# A helical minibinder against a Mycobacteroides RidA family protein

The target, a RidA family protein from Mycobacteroides: MIHRLPQDAPWEVDYGYTKAVVAGPWVLVSGHVSLEQEDSVGQARAAFRDVLATAKRVGAQPSDVVRVRIFYTETDDADAISRAFKEVFGGDHPPAATMVRVASLMLPQLKIEIDLDAYLGNTH

The starting design, a minibinder of 89 residues: DDELRRRMEAFVEGAPAPAERRFLRSIFDRRPDAFREVFEAFEELVESGEPVTFERLADDFVDEDARMLAGLMNRRYRAAQRRREAAAQ

Predicted structure:
């Protein structure tokens, strides 16, 4: 059975996606961004918070997260972003991870975008 | 108010990137009350002389679109300040 969060943001409607899809035990969370801070680490911390908040809306706790993808733009920021990632995800249940620099994100002000997958098959 | 609407339209059309303009246009068209509320808060903050920050603009807004708007308005303001400072050098 598949559940989808309602589309409620302009990009979701305009480009045909939703914030999260639950497919059986799998939770698939779309990319999240933030403009709260100008720097990469600030944007990353806010995006980590928001992507986890979306996961919780569909029943996934942080310990259910099994994969995180990080897309960043600033060449010199990889180590700082990686340390911020460890602060959030580096506890008892580290996920699979990919971190890759890209030429640009959807807006020129964005330096970070983060998605995640979660697995609900182990919850009791 | 036609003048307020014209200023909001100018803000949308002043976006430096097509993706930003499309995003702003979409909120302006689909969520006009949310756009107006954030824009009025932005103008009030600028007129007050207090520093424009994301926190001050976004304090009363939990909605994702409103928070993205606040971020873009703050960025536009900071870019304009940097240009004024550079011109004064």
């Amino acid at each position: 059975m598949i559940h989808r969060l309602p589309q409620d943001a302009p990009w979701e409607v305009d480009y045909g996606y939703t914030k999260a899809v639950v497919a059986g035990p799998w939770v698939l969370v779309s990319g999240h961004v933030s403009l709260e801070q100008e720097d990469s680490v600030g944007q990353a911390r806010a995006a980590f918070r928001d992507v986890l908040a979306t996961a919780k809306r569909v029943g996934a706790q942080p310990s259910d997260v099994v994969r995180v993808r990080i897309f960043y733009t600033e060449t010199d920021d990889a180590d700082a972003i990686s340390r911020a990632f460890k602060e959030v995800f580096g506890g008892d249940h580290p996920p699979a991870a990919t971190m890759v620099r890209v030429a640009s994100l959807m807006l020129p002000q964005l330096k970070i975008e983060i998605d995640l997958d979660a697995y609900l098959g182990n919850t009791h | 108010d036609d003048e307020l609407r014209r200023r909001m339209e100018a803000f949308v059309e002043g976006a430096p990137a097509p993706a930003e303009r499309r995003f702003l246009r979409s909120i302006f068209d689909r969520r006009p009350d949310a756009f107006r509320e954030v824009f009025e808060a932005f103008e009030e903050l600028v007129e007050s002389g207090e520093p424009v920050t994301f926190e001050r603009l976004a304090d009363d807004f939990v909605d994702e679109d409103a928070r993205m708007l606040a971020g873009l308005m703050n960025r536009r303001y900071r870019a304009a300040q940097r240009r004024r400072e550079a011109a004064a050098q």

The site drew on separate stretches of the target chain. Near the N-terminus, a short helix presented P10 and W11 among the acidic side chains of D8, E12 and D14. A loop running from V33 to E38 offered the hydrophobic V33 and L35, followed by E36, Q37 and E38. Another loop contributed M106, L107, P108 and Q109. The binder laid helix 2 along the N-terminal stretch and against the Q109 loop, while helix 5 ran from target P10 across the L35 loop.

All structures and outcomes here were computed, so statements about binding describe the predicted quality of an interface and rest on no experiment. Each variant was made from the best design so far, the incumbent, and compared with it.

## Polar contacts and packing on helices 2 and 5

The first change was R22→M on binder helix 2, where the arginine made a hydrogen bond to target Y15. The variant ranked worse than the starting design. It could not be placed reliably on the target, so there were no new contacts to read. Methionine keeps much of arginine's length but has neither its charge nor its hydrogen-bond donors, and either loss may have mattered beside this acidic stretch.

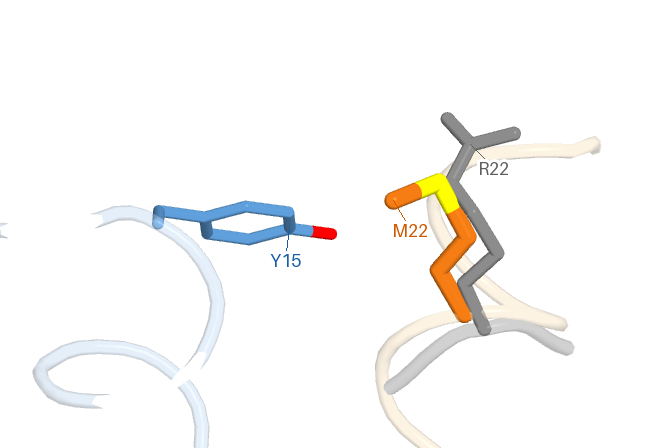
The R22→M change is shown beside target Y15, with the old side chain in gray, the new one in orange and the target in blue. Each close-up shows one of several predicted models, with close polar atoms joined by dashes; a bond that most other predictions lack is treated as absent in the text.

On binder helix 5, D65→A shortened an aspartate that rested against target P10. This was predicted to be deleterious, and the complex again had no dependable geometry. Removing a carboxylate near an acidic part of the target looks harmless on paper, and the contacts did not explain the result.

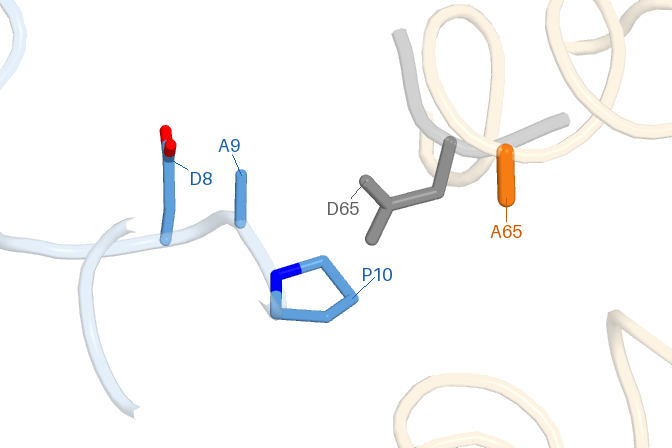
The D65→A variant is laid onto the earlier design's pose, next to target D8, A9 and P10.

Binder E20, on helix 2, formed a hydrogen bond with target Q109, and E20→F put an aromatic ring in its place. The change was predicted to impair binding, and it left the binder's position uncertain. A phenyl ring cannot replace a carboxylate as the partner of a glutamine amide, which may account for the loss.

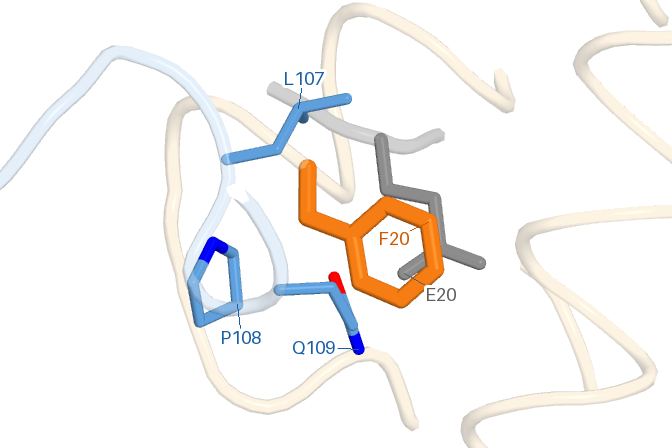
The E20→F change is shown with target L107, P108 and Q109.

Next, L72→V altered a helix 5 leucine that lay against target L35. By the score the variant was inferior, and no trustworthy arrangement of the two chains emerged. Valine is shorter than leucine and less comfortable in a helix, so it may have fallen short of target L35 or unsettled the local backbone.

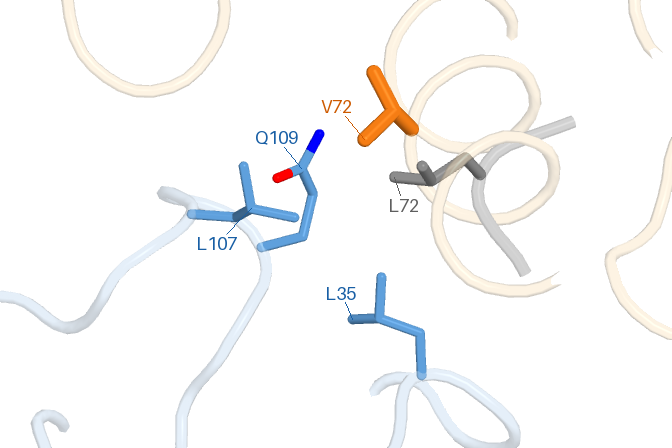
The L72→V change is shown with target L35, L107 and Q109.

With E20→I, the binder glutamate that bonded to target Q109 became a branched aliphatic residue. This ranked worse and gave no convincing model of the complex. Hydrophobic side chains of quite different shapes had now fared poorly here, which suggested that the polar end of the glutamate was what counted. The starting design remained the incumbent.

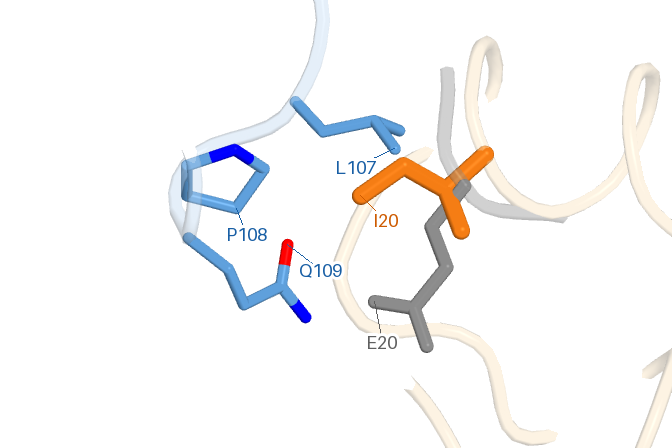
The E20→I variant is superposed on the earlier design's pose, near target L107, P108 and Q109.

## The binder's N-terminus

The change D1→G removed the side chain of the binder's first residue, which had no persistent contact with the target. It was predicted to be neutral and was not kept. The glycine made no lasting contact either. Elsewhere, binder I27 lost its packing against target P10, at no evident cost.

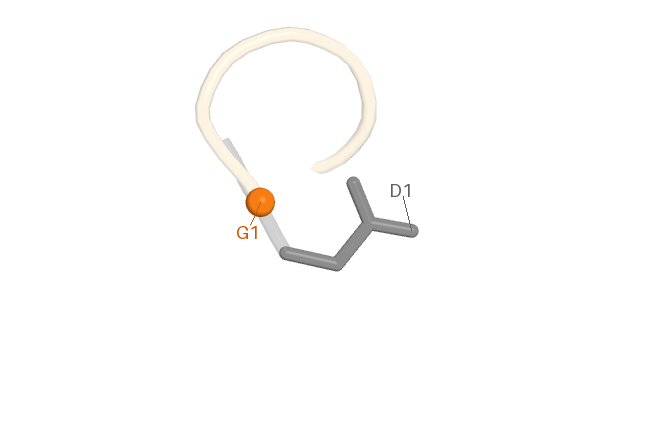
The D1→G change is shown with no target residue close enough to be drawn.

## Helix 5 along the target's L35 loop

Binder E64 sat in mixed electrostatic surroundings, forming a salt bridge with target K19 while lying close to the like charges of target D8 and E12. The variant E64→Y ranked about level with the incumbent and was not carried forward. The tyrosine packed against target K19, H32 and D50 and made a hydrogen bond to the backbone of V33. Binder A19 picked up target M106, binder A17 let go of target P108, and binder D65 now lay near the like charge of target D8. The new packing and the relief of repulsion at position 64 plausibly just offset what was given up.

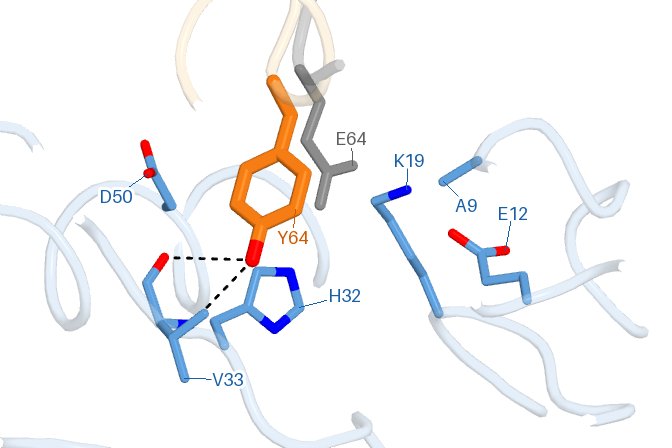
The E64→Y change is shown among target A9, E12, K19, H32, V33 and D50.

Farther along helix 5, R75→I replaced an arginine that donated a hydrogen bond to the backbone of target Q37 and leaned on E38 and Q109. The variant ranked far better and became the incumbent. Isoleucine kept the packing against target E38 and Q109 and added L35. Binder F23 also gained a contact with target L107, and binder R67 no longer sat close to the like charge of target R49. A compact hydrophobic residue probably extended the patch that binder M68 and L72 formed around target L35, without the cost of ordering and desolvating a long, charged side chain.

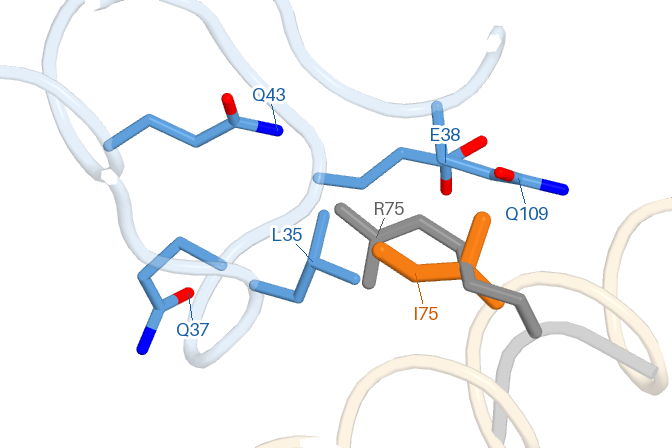
The R75→I change is shown with target L35, Q37, E38, Q43 and Q109.

That isoleucine, lying against target L35, E38 and Q109, was then exchanged in I75→Y. The change was predicted to be deleterious, so isoleucine stayed. Tyrosine touched the same target residues, and the variant even gained contacts from binder M68 to target W11 and from binder L72 to target L107. The contacts alone therefore did not explain the ranking, although a large, flat ring may have fitted this spot less well than a small aliphatic group.

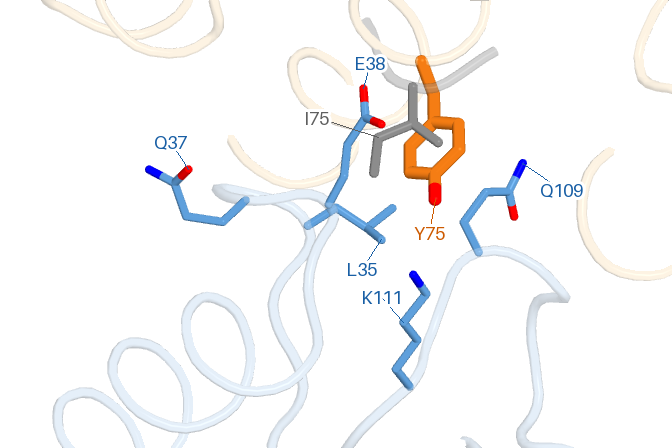
The I75→Y change is shown with target L35, Q37, E38, Q109 and K111.

## Around target P10 and W11

The next variant combined R30→H on helix 2 with D65→A on helix 5. In the incumbent, the arginine lay against target V13 and the aspartate against target P10. The pair was predicted to improve binding greatly, and both changes were carried forward alongside I75.

The histidine now rested on target P10, and the alanine touched both P10 and W11. Binder I27 shifted from target P10 to W11, and binder E64 also reached W11, although binder R67 was again near the like charge of target R49. Smaller, largely uncharged side chains may have let both helices close around the proline and the indole. Neither change could be given the credit alone. D65→A had ranked worse in the starting design, so either its effect depended on H30 or I75, or the histidine more than paid for it.

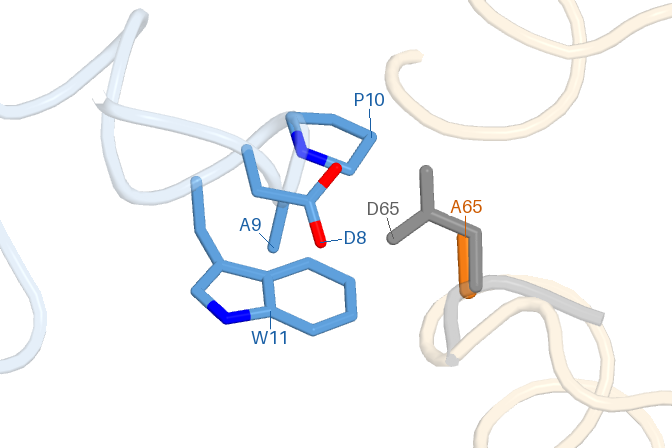
The D65→A change is shown with target D8, A9, P10 and W11.

Binder I27 now packed against target W11, while binder R82, far along helix 5, formed a salt bridge with target E38. A variant carrying I27→R and R82→V was far inferior by the score, and its placement on the target was unresolved. The first change put a charge where a hydrophobic residue had met the indole, and the second removed an ion pair. Either could have been responsible.

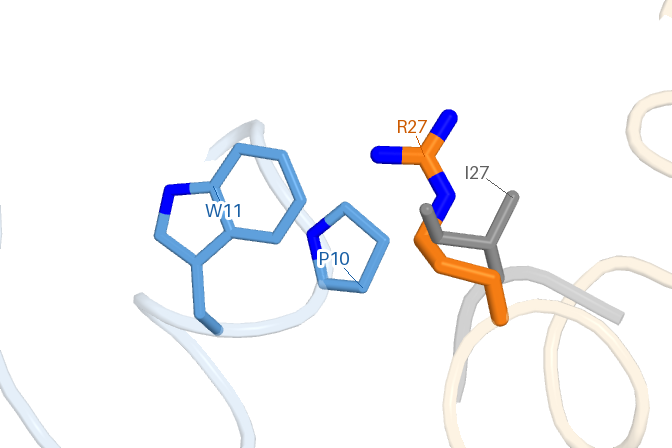
The I27→R change is shown with the variant laid onto the earlier design's pose, beside target P10 and W11.

Another pairing joined F54→Y, at a helix 4 residue touching target E36, with A65→F, at the alanine against target P10 and W11. Together they were predicted to be strongly deleterious. The tyrosine still touched target E36, and the new phenylalanine spread over target A9, P10 and W11, but binder L72 lost its contact with target L35. Bulk at position 65 may have propped helix 5 away from the target, though a cost from the added hydroxyl at position 54 could not be excluded.

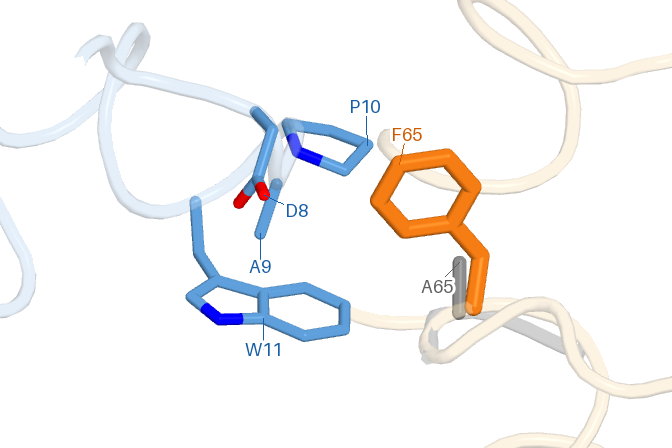
The A65→F change is shown with target D8, A9, P10 and W11.

## The target's L35 and Q109 loops

The changes E20→W and M68→I came together. Binder E20 lay against target P108 and bonded to Q109, while binder M68 spanned target W11, V33 and L35. This variant ranked far worse, with no reliable bound arrangement to inspect. The result agreed with the earlier hydrophobic replacements of E20, but isoleucine also lacks the reach and flexibility with which methionine bridged separate target segments. The two effects could not be told apart.

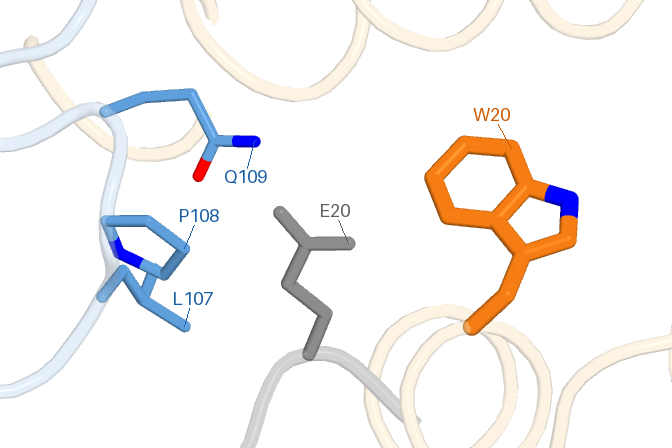
The E20→W change is shown with the variant superposed on the earlier design's pose, near target L107, P108 and Q109.

In I75→R, the binder isoleucine against target L35, E38 and Q109 reverted to the starting residue. The reversion was predicted to impair binding. Arginine made hydrogen bonds to the backbone of target L35, Q37 and Q109 and still leaned on E38 and Q109, but it did not pack against L35. Binder L72 lost target Q109, while binder F23 gained target Y15 and M106. Isoleucine had now outranked arginine in two backgrounds, which suggested that a snug hydrophobic fit was worth more here than extra hydrogen bonds.

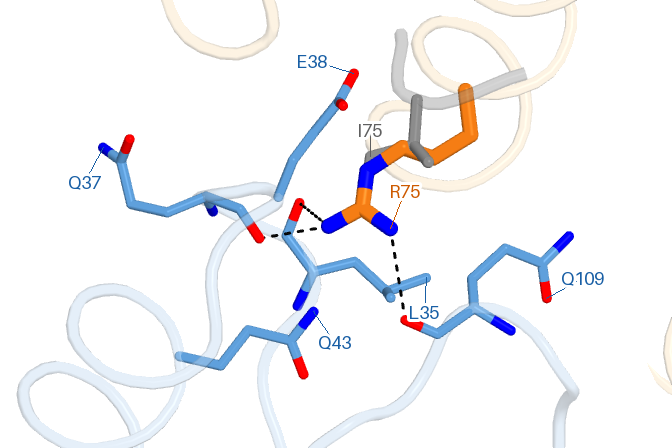
The I75→R change is shown with target L35, Q37, E38, Q43 and Q109.

One helical turn away, L72→I swapped the leucine touching target L35 and Q109 for its isomer. The ranking was essentially unchanged, and leucine was retained. Isoleucine only grazed target L35, L107 and Q109. Since it is branched like valine, the earlier result with valine may have owed more to size than to branching, although the two were tried in different backgrounds.

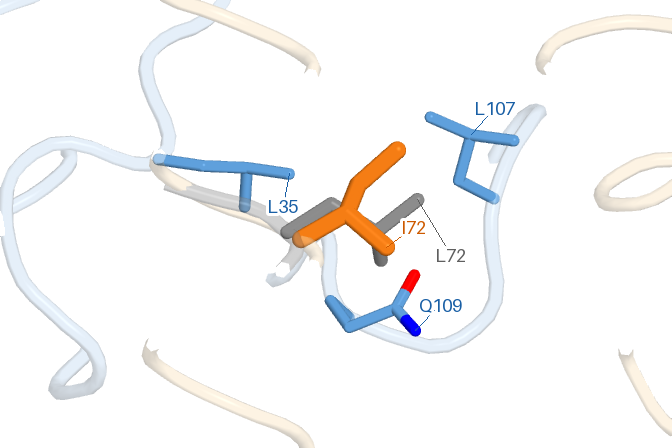
The L72→I change is shown with target L35, L107 and Q109.

## The acidic flank and the rim

The pair E64→K and A65→R placed adjacent positive charges on helix 5. The glutamate had paired with target K19 and touched W11 while lying near D8 and E12, and the alanine had sat against target P10 and W11. By the score this variant was far inferior to the incumbent.

The lysine formed a salt bridge with target D50 and a hydrogen bond to the backbone of V33. The arginine bonded to the backbone of target D8 and lay across A9, P10 and W11. However, binder R31 lost its own bond to the target D8 backbone, and binder M68 came off target W11. As with phenylalanine, a large residue at position 65 may have displaced its neighbours, but neither variant isolated that position.

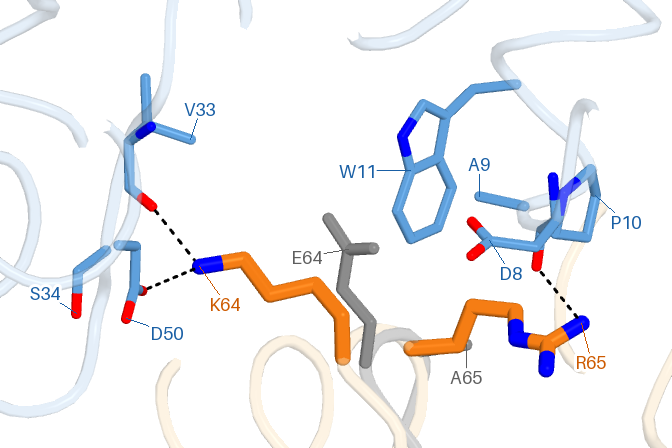
The E64→K and A65→R changes are shown with target D8, A9, P10, W11, V33, S34 and D50.

In the binder loop before helix 2, A17→Y enlarged an alanine that only brushed target P108. The change was predicted to be neutral, and the incumbent stood. The tyrosine did settle against the proline, as aromatic rings often do, but this contact at the rim apparently added little.

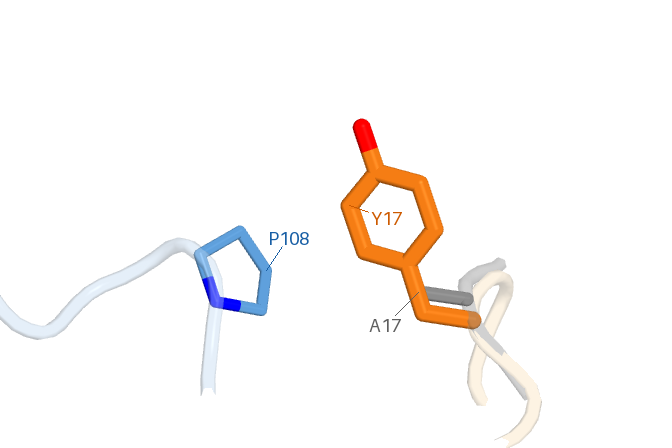
The A17→Y change is shown with target P108.

## The interface as a whole

The best design carried R30→H, D65→A and R75→I. It ranked far better than the start, and its interface was predicted with confidence.

Its sequence: DDELRRRMEAFVEGAPAPAERRFLRSIFDHRPDAFREVFEAFEELVESGEPVTFERLADDFVDEAARMLAGLMNIRYRAAQRRREAAAQ

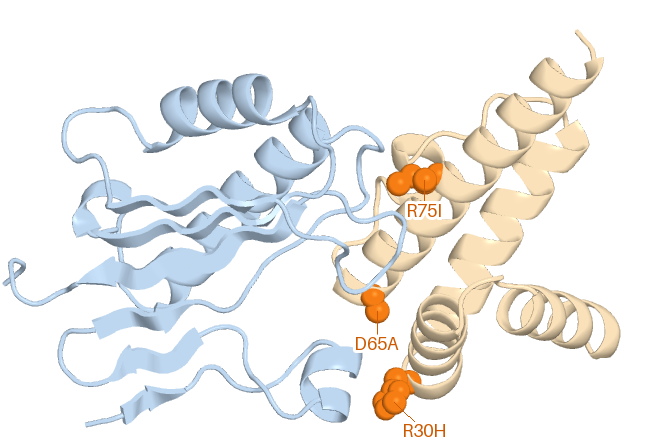
The whole final complex is shown with the target in pale blue, the binder in pale orange and the side chains that differ from the start as orange spheres.

The predictions favored close hydrophobic packing around target P10, W11 and L35. Binder F23, I27, H30 and A65 gathered around the proline and tryptophan, L72 and I75 covered the leucine, and the flexible M68 joined the two patches. The clearest preference was at binder position 75, where isoleucine outranked both arginine and tyrosine. Position 72 accepted leucine or isoleucine, and histidine at 30 and alanine at 65 were supported only as a pair, in the presence of I75.

Around that core, the favored design kept polar partners: binder E20 for target Q109, S26 for target D14, R31 for target D8, E64 for target K19, R67 for target E36 and R82 for target E38. Of these, E20 had the firmest support, while E64 could become tyrosine in the starting design without predicted loss. Binder R22 also outranked methionine there, though it was not among the final contacts.

The predictions argued against hydrophobic residues at binder position 20 and valine at 72. Less directly, since these came in paired changes, they disfavored bulk at 65, a charge at 27, and the loss of M68 or R82. Added contacts alone did not reliably improve a design, and the modelled target was best served by side chains sized to its hydrophobic patches, with the polar contacts at their edge left in place.